A single tryptophan stands among the residues of this site, in a stretch of β-strand with valine, phenylalanine and threonine for neighbours and several lysines nearby. The target is a surface antigen domain-containing protein from Gammaproteobacteria, possibly just one domain of it, and the binder is a nanobody.

Target: MMKKTGLFLIVLISMLMAAQSHGLGLGMLDFLPVKHFTDEDWRMAKASAGKALQQGKEGQVFTWLNEANNHKGAYKLLNILEVDGRACRDLYIRHITRNYKGSGSYRFCKMDSGEWKTTGRTPDE

Starting binder: QVQLQESGGGLVQAGGSLRVSCAASGRTSSLVAMAWFRQAPGKEREFLAAMILDLLTDYGDSVRGRFTISRDYAKNSVDLQLDGLRPEDTAVYYCAATEDRDFPFRPGDFDYWGQGTQVTVSS

Predicted complex (target, then binder):
């Protein structure tokens, strides 16, 4: 196994999910497909999720598809809100790799740096 | 190019059910979404349901809970199950498809359209 792939995966999981400290086990299972993301999958996912967070309207769906491996994702903007003076957005996230799929709803808030970071999983329903 | 062909329309009594199907042919690997719309005489085209990359389904508010979109992988079709039909569901039902990755499900966001199939619900 190439060390670059393993290191890249760890970094990208941290960038997408600050909530490694949240809901033990359940949150990790929902994101199992990201463990199998290639570098290109991550680039497409970040571009699409970033567009959803920056430009999305409630109910709007953003997608990506990596035709080389048939990995794909969809991001539905659920809520636009403000929490403690910060712009926040709730996204429903669904990813599929060849043999695995996962989904969940997550809150992202815009940091002072301008970056969007997850603050955790939102309640289902 | 992509060609879409609807089938399964017909006459049904109120409270009944019907299944419409959309077969896609041509260069279908580039499609991001397939959707169902309908148009009653004198009305604007209305979004009903969409299937997005086999990942997500979405529904118009007027049909949520009554209509179900699904993919039939054996026939390579996207089907819409119409349950609890009412006379106001009478319309031409259209299949549409798009290669666009980002959309709010408006008719103008779809590149390919079928010819439509008539659904008539008698009271």
């Amino acid at each position: 196994m190439m060390k670059k792939t393993g290191l890249f995966l760890i970094v990208l999981i941290s960038m997408l999910m600050a909530a490694q400290s949240h809901g033990l086990g359940l949150g990790m299972l929902d994101f199992l497909p990201v463990k199998h993301f290639t570098d290109e999958d991550w680039r497409m996912a970040k571009a699409s999720a970033g567009k959803a967070l920056q430009q999305g309207k409630e109910g709007q769906v953003f997608t990506w598809l990596n035709e080389a491996n048939n990995h794909k994702g969809a991001y539905k903007l659920l809520n636009i809100l403000e929490v403690d003076g910060r712009a926040c957005r709730d996204l429903y996230i669904r990813h599929i790799t060849r043999n695995y799929k996962g989904s969940g709803s997550y809150r992202f808030c815009k940091m002072d740096s301008g970056e969007w970071k997850t603050t955790g999983r939102t309640p289902d329903e | 190019q992509v060609q879409l062909q609807e089938s399964g329309g017909g006459l049904v009594q109120a409270g009944g059910s019907l299944r419409v199907s959309c077969a896609a042919s041509g260069r279908t690997s580039s499609l991001v979404a397939m959707a169902w719309f309908r148009q009653a005489p004198g009305k604007e085209r209305e979004f009903l349901a969409a299937m997005i990359l086999d990942l997500l389904t979405d529904y118009g508010d007027s049909v949520r809970g009554r209509f179900t979109i699904s993919r039939d992988y054996a026939k390579n079709s996207v089907d819409l199950q119409l349950d609890g039909l009412r006379p106001e569901d009478t319309a031409v039902y259209y299949c549409a498809a798009t290669e666009d990755r980002d959309f709010p499900f408006r008719p103008g966001d779809f590149d390919y359209w079928g010819q439509g199939t008539q659904v008539t619900v008698s009271s």

Every structure here is computed, and the effect of each substitution is inferred from those predictions rather than measured. Numbering runs sequentially along each chain, without an antibody scheme.

At the outset, the binder's CDR2 loop lies against the target's strands, while CDR3 meets the target's Val61, Phe62, Thr63 and helical Lys51. Each mutant is made from, and compared with, the current lead, initially the starting binder.

## Mutant 1

Q: If the binder carried Asp58 to Tyr and Phe103 to Leu, would its predicted binding get stronger?

A: No, it would weaken. In CDR2, Asp58 forms a salt bridge with the target's Lys76; in CDR3, Phe103 only grazes the target's Gln60 and Val61. The mutant has no reliable pose, and this pair alone cannot tell us which substitution matters.

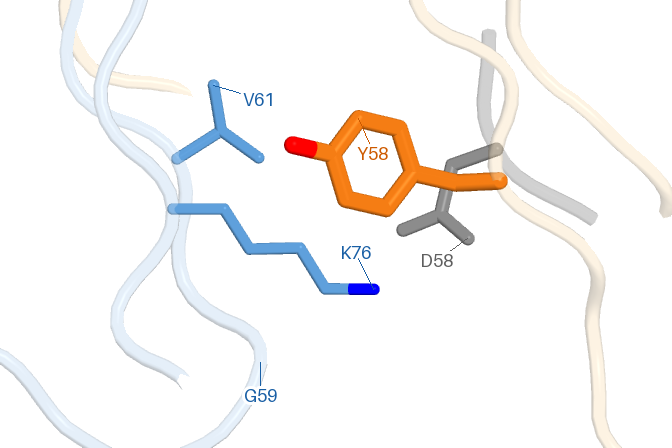
Asp58 to Tyr near the target's Gly59, Val61 and Lys76, with the old side chain gray, the new one orange and target residues blue. Each close-up shows one of several predicted models, with close polar atoms joined by dashes; the discussion ignores those that don't recur across predictions.

## Mutant 2

Q: What's the verdict on Asp58 to Tyr alone?

A: Unfavourable, with weaker predicted binding and again no dependable placement. This substitution is enough to do harm, probably because neutral tyrosine cannot pair charges with the target's Lys76.

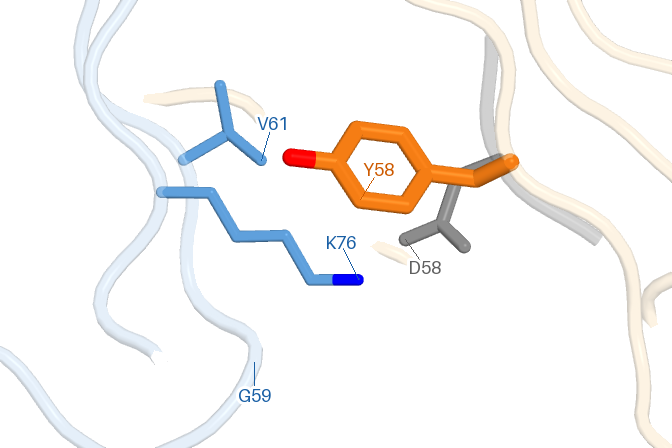
Asp58 to Tyr beside the target's Gly59, Val61 and Lys76.

## Mutant 3

Q: Is the mutant with Leu55 to Lys and Arg101 to Ser predicted to bind more strongly?

A: No, more weakly, and its position is uncertain. CDR2's Leu55 rests on the target's Lys72, Gly73, Ala74, Arg94 and Ile96, with a backbone hydrogen bond to Arg94. CDR3's Arg101 bonds backbone to backbone with the target's Thr63. A lysine might be repelled by that positive patch, but either substitution could be responsible.

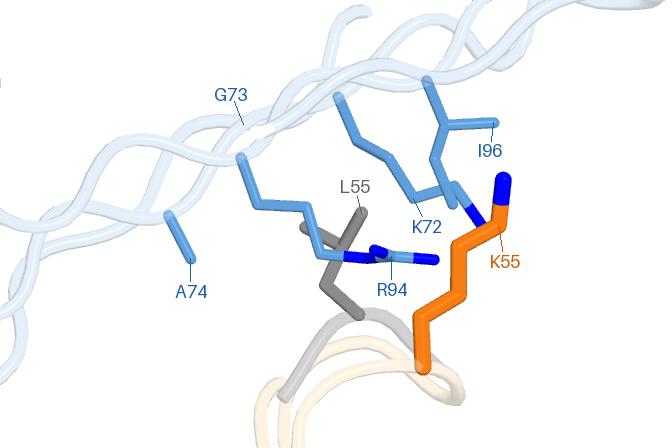
Leu55 to Lys, laid onto the earlier design's pose, by the target's Lys72, Ala74, Arg94 and Ile96.

## Mutant 4

Q: In which direction does Pro104 to Arg shift predicted affinity?

A: Sharply upward. Pro104, in CDR3, has no steady contact, whereas arginine reaches the target's Lys57 and Gln60. Elsewhere, the binder's Val32 and Phe103 settle against the target's Thr63 and Val61 respectively, and the binder's Leu53 gains a backbone hydrogen bond to the target's Lys72. A longer reach and a freer backbone may help the whole binder seat itself. This becomes the current lead.

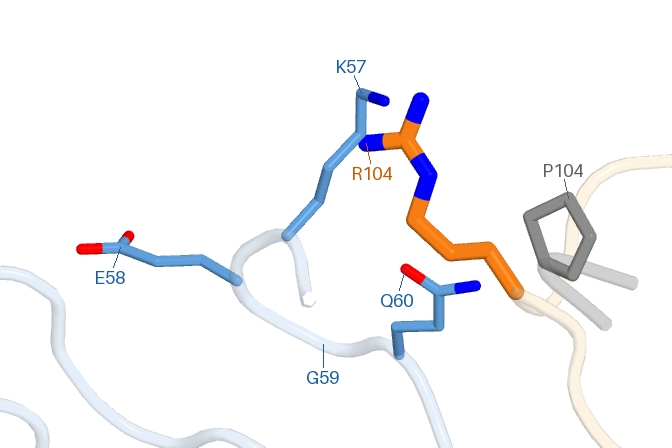
Pro104 to Arg alongside the target's Lys57, Glu58, Gly59 and Gln60.

## Mutant 5

Q: Two colleagues disagree over whether Arg101 to Ser alone weakens binding. What is your opinion?

A: Predicted binding is far weaker, with no trustworthy pose. Arg101 holds the target's Thr63 through backbone bonds that serine could also make, so the contacts do not explain the loss. Perhaps serine leaves the loop too flexible.

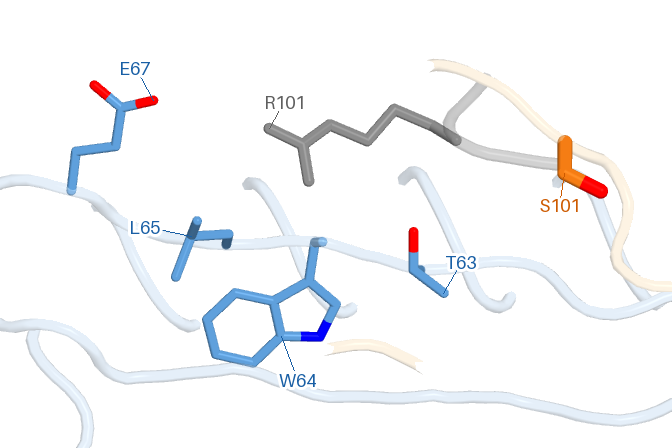
Arg101 to Ser, laid onto the earlier design's pose, near the target's Thr63, Trp64 and Leu65.

## Mutant 6

Q: Weaker or stronger: the binder with Phe103 to Tyr?

A: Much weaker, as modelled. Both residues lie against the target's Val61 and bond to its backbone. However, the binder's Leu53 loses its bond to the target's Lys72, and Arg101 loses part of its hydrogen bonding to the target's Thr63. The added hydroxyl may nudge the binder out of position.

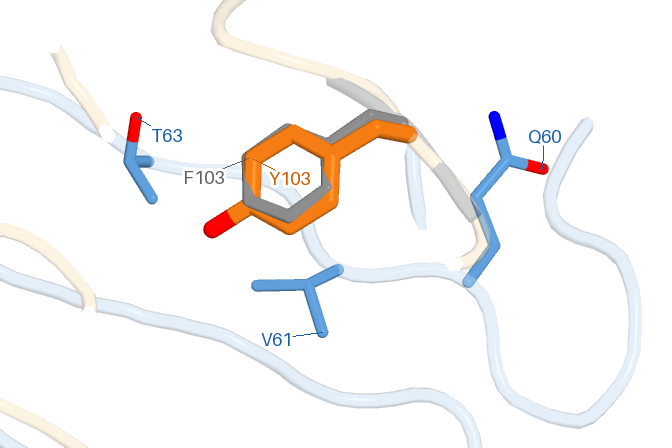
Phe103 to Tyr next to the target's Gln60, Val61 and Thr63.

## Mutant 7

Q: With Asp102 to Arg and Phe103 to Tyr, would the binder be expected to hold more tightly?

A: No, predicted binding falls steeply, and no convincing pose emerges. CDR3's Asp102 touches the target's Phe62 and forms a salt bridge with its Lys51. Arginine could repel that lysine, but Tyr103 is already very costly alone, so we cannot judge arginine's share.

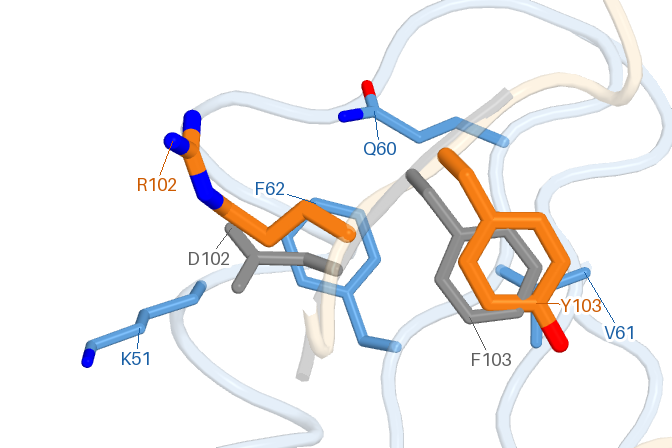
Asp102 to Arg and Phe103 to Tyr near the target's Lys51, Val61 and Phe62.

## Mutant 8

Q: What's the verdict on Arg101 to Val with Asp102 to Phe?

A: Strongly unfavourable for predicted binding. Val101 keeps the backbone bonds to the target's Thr63, and Phe102 still touches the target's Lys51 and Phe62, though without a salt bridge. That loss, the bulky ring or an altered loop shape could contribute; the pair does not separate them.

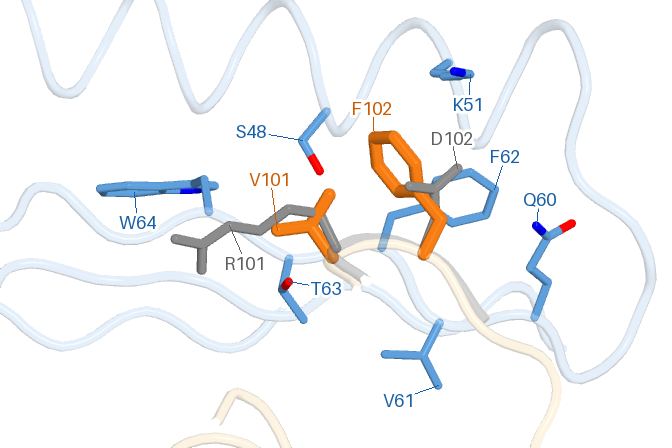
Arg101 to Val and Asp102 to Phe by the target's Lys51, Phe62, Thr63 and Trp64.

## Mutant 9

Q: Is the Arg101 to Pro mutant predicted to bind more strongly?

A: No, it appears comparable, so the current lead stays. Proline preserves the backbone bonding to the target's Thr63, presumably through its carbonyl. Since rigid proline is tolerated and serine is not, loop shape probably matters more here than charge.

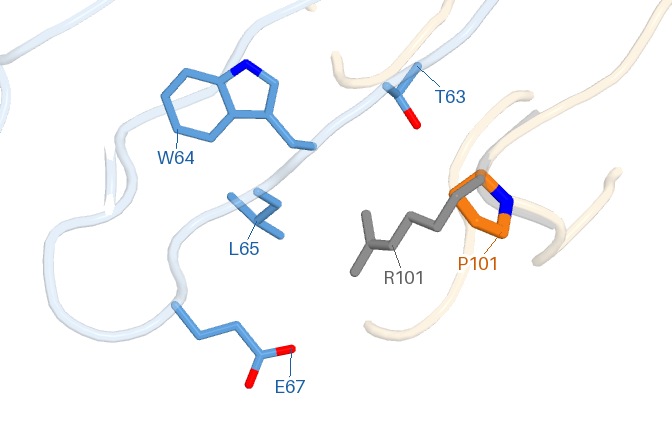
Arg101 to Pro beside the target's Thr63, Trp64 and Leu65.

## Mutant 10

Q: Which way does Leu55 to Val move affinity?

A: Downward, in the prediction. In the current lead, Leu55 also reaches the target's His95. Valine loses that contact while keeping the others, including the bond to the target's Arg94. The shorter side chain probably fills this patch less well.

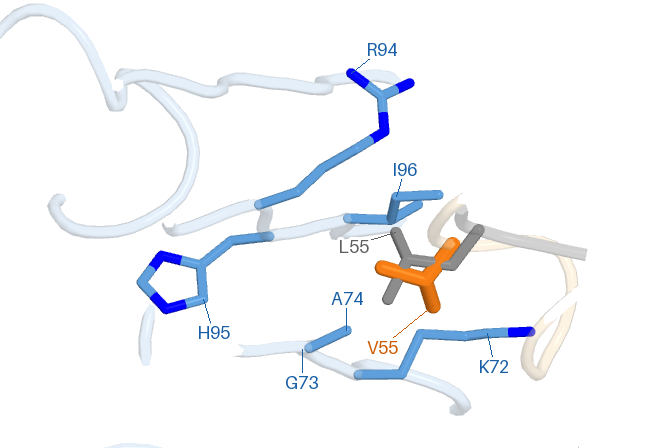
Leu55 to Val against the target's Lys72, Ala74, Arg94, His95 and Ile96.

## Mutant 11

Q: A colleague asks whether Asp102 to Val binds better or worse than the current lead. Your view?

A: Predicted binding is about the same, and Asp102 stays. Valine gives up the target's Lys51, keeps its Phe62 and picks up its Gln60. The salt bridge thus seems replaceable, and its loss alone is unlikely to explain mutant 8.

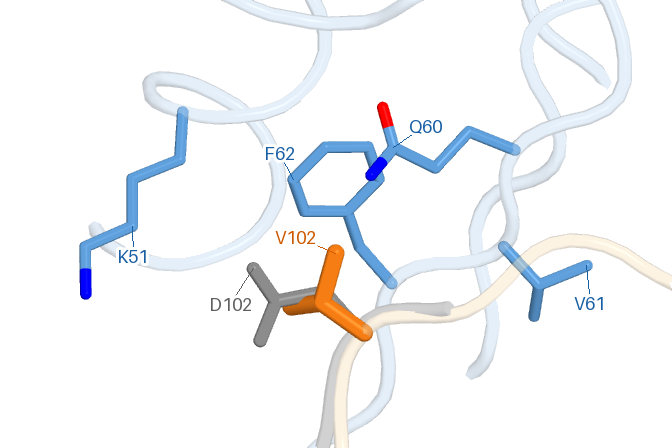
Asp102 to Val near the target's Lys51, Gln60 and Phe62.

## Mutant 12

Q: Weaker or stronger: Leu55 to Thr together with Asp102 to Asn?

A: Far weaker, by prediction. Thr55 hydrogen-bonds to the target's Arg94 but retains only Ile96 from leucine's broad packing surface. Asn102 keeps the target's Phe62 and loses its Lys51. The binder's Leu53 newly leans on the target's Lys72, without rescuing the mutant. The valine results make position 55 the likelier cause, though neither substitution is isolated.

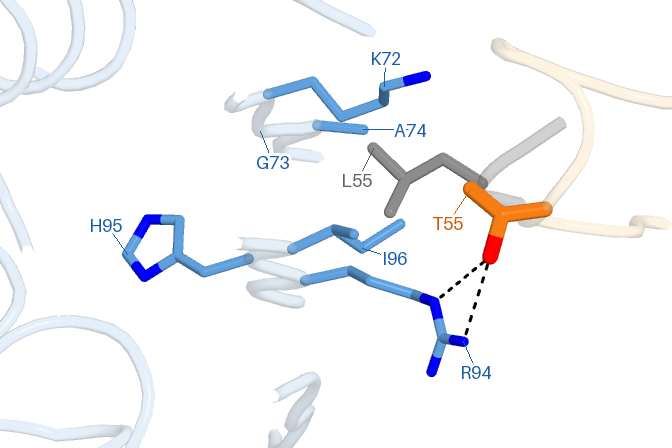
Leu55 to Thr beside the target's Lys72, Arg94, His95 and Ile96.

## Mutant 13

Q: If the binder carried Asp58 to Arg, would its modelled binding strengthen?

A: No, it would weaken greatly. Arginine still touches the target's Lys76, but like charges now meet where there was a salt bridge, and repulsion is the likely cost. The binder's Leu53 also loses its bond to the target's Lys72.

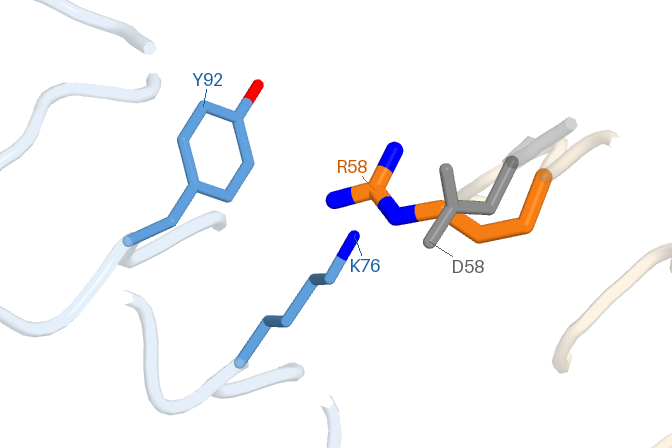
Asp58 to Arg by the target's Lys76 and Tyr92.

## Mutant 14

Q: What's the verdict on Asp100 to Asn?

A: Favourable: predicted binding improves, and this becomes the current lead. Neither residue at this CDR3 position touches the target steadily, so contacts offer no explanation. Removing the charge might alter the loop's preferred shape.

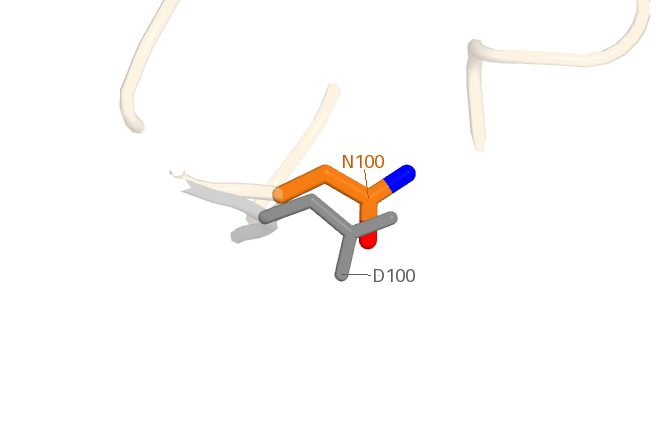
Asp100 to Asn, with no target residue close enough to be drawn.

## Mutant 15

Q: Is the Ile52 to His mutant expected to bind more strongly?

A: No, it is predicted to bind much more weakly. CDR2's Ile52 just brushes the target's Val61 and Thr63. Histidine presses on Val61, and the binder's Asp102 gains packing on the target's Lys51. But the binder's Val32 and Leu53 both leave Thr63, and Leu53 loses its bond to the target's Lys72. The polar ring may displace its neighbours.

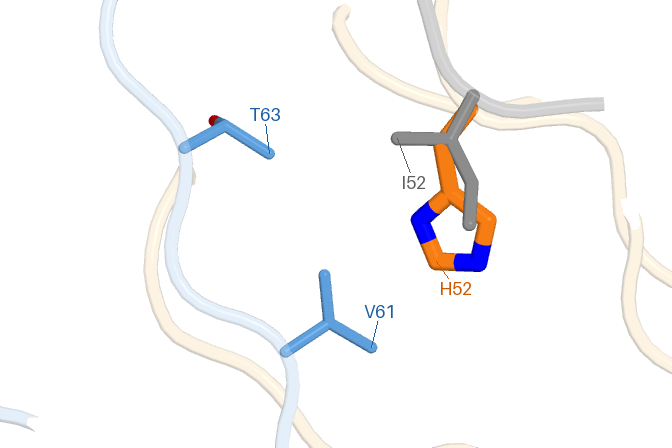
Ile52 to His next to the target's Val61 and Thr63.

## Mutant 16

Q: In which direction does Asp58 to Ser shift affinity?

A: Downward; predicted affinity drops. Serine replaces the salt bridge to the target's Lys76 with a hydrogen bond. Together with tyrosine and arginine, this suggests that the negative charge itself matters.

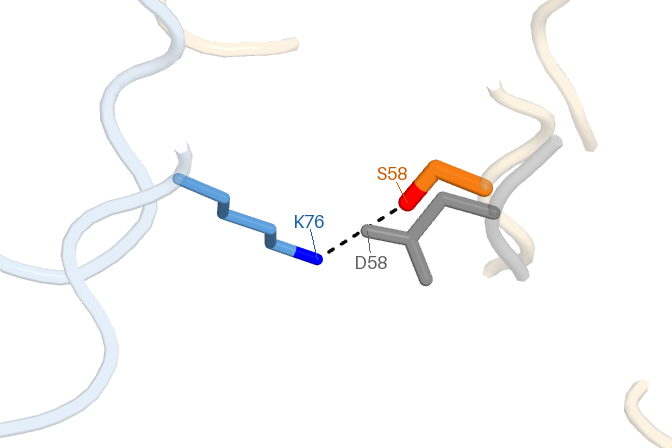
Asp58 to Ser beside the target's Lys76.

## Mutant 17

Q: Colleagues differ on whether Leu55 to Met with Arg104 to Met weakens binding. What do you think?

A: Predicted binding is stronger, and both substitutions are kept. Met55 retains leucine's contacts and adds the target's His95, which Leu55 misses in the Asn100 design. Arg104 sits against the target's like-charged Lys57; Met104 instead rests on the target's Gly59 while keeping Gln60. Fuller packing and reduced repulsion are both plausible, and neither can take sole credit.

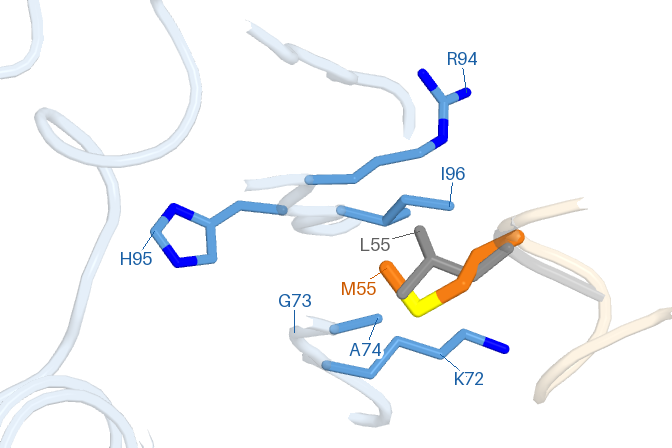
Leu55 to Met against the target's Lys72, Ala74, Arg94, His95 and Ile96.

## What the target wants

The best design overall is mutant 17, carrying Leu55 to Met, Asp100 to Asn and Pro104 to Met. Its interface is confidently modelled, and its predicted binding far exceeds the start's.

Final binder: QVQLQESGGGLVQAGGSLRVSCAASGRTSSLVAMAWFRQAPGKEREFLAAMILDMLTDYGDSVRGRFTISRDYAKNSVDLQLDGLRPEDTAVYYCAATENRDFMFRPGDFDYWGQGTQVTVSS

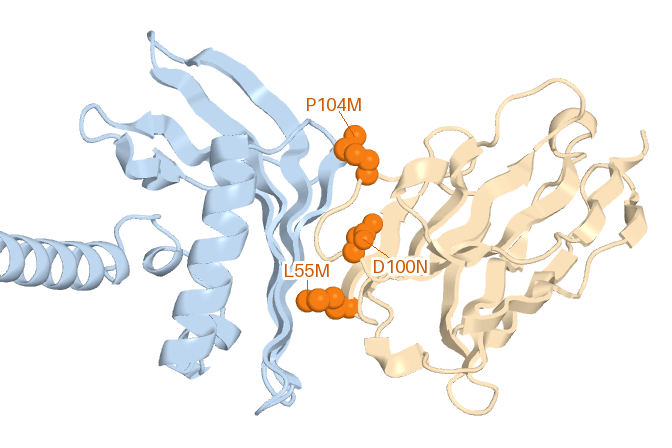
The whole final complex, with the target pale blue, the binder pale orange and side chains that differ from the start as orange spheres.

In CDR2, the predictions favor a long hydrophobic side chain at 55, spanning the target's Lys72 to Ala74 and Arg94 to Ile96, and aspartate at 58, facing the target's Lys76. They also favor keeping Ile52 and the contacts of Val32 and Leu53 with the target's Thr63 and Lys72.

In CDR3, they favor backbone pairing with the target's Thr63 and Val61, supplied by arginine or proline at 101 and phenylalanine at 103. Position 102 accepts aspartate or valine against the target's Phe62, position 104 suits a long side chain reaching its Gln60, and asparagine is preferred to aspartate at 100. The binder's Leu56 and Phe105 add untested packing on the target's Tyr92 and Val61, while Arg106 remains near the target's like-charged Lys57.

The predictions argue against shortening the side chain at 55, removing or reversing the charge at 58, and placing histidine at 52, serine at 101 or tyrosine at 103.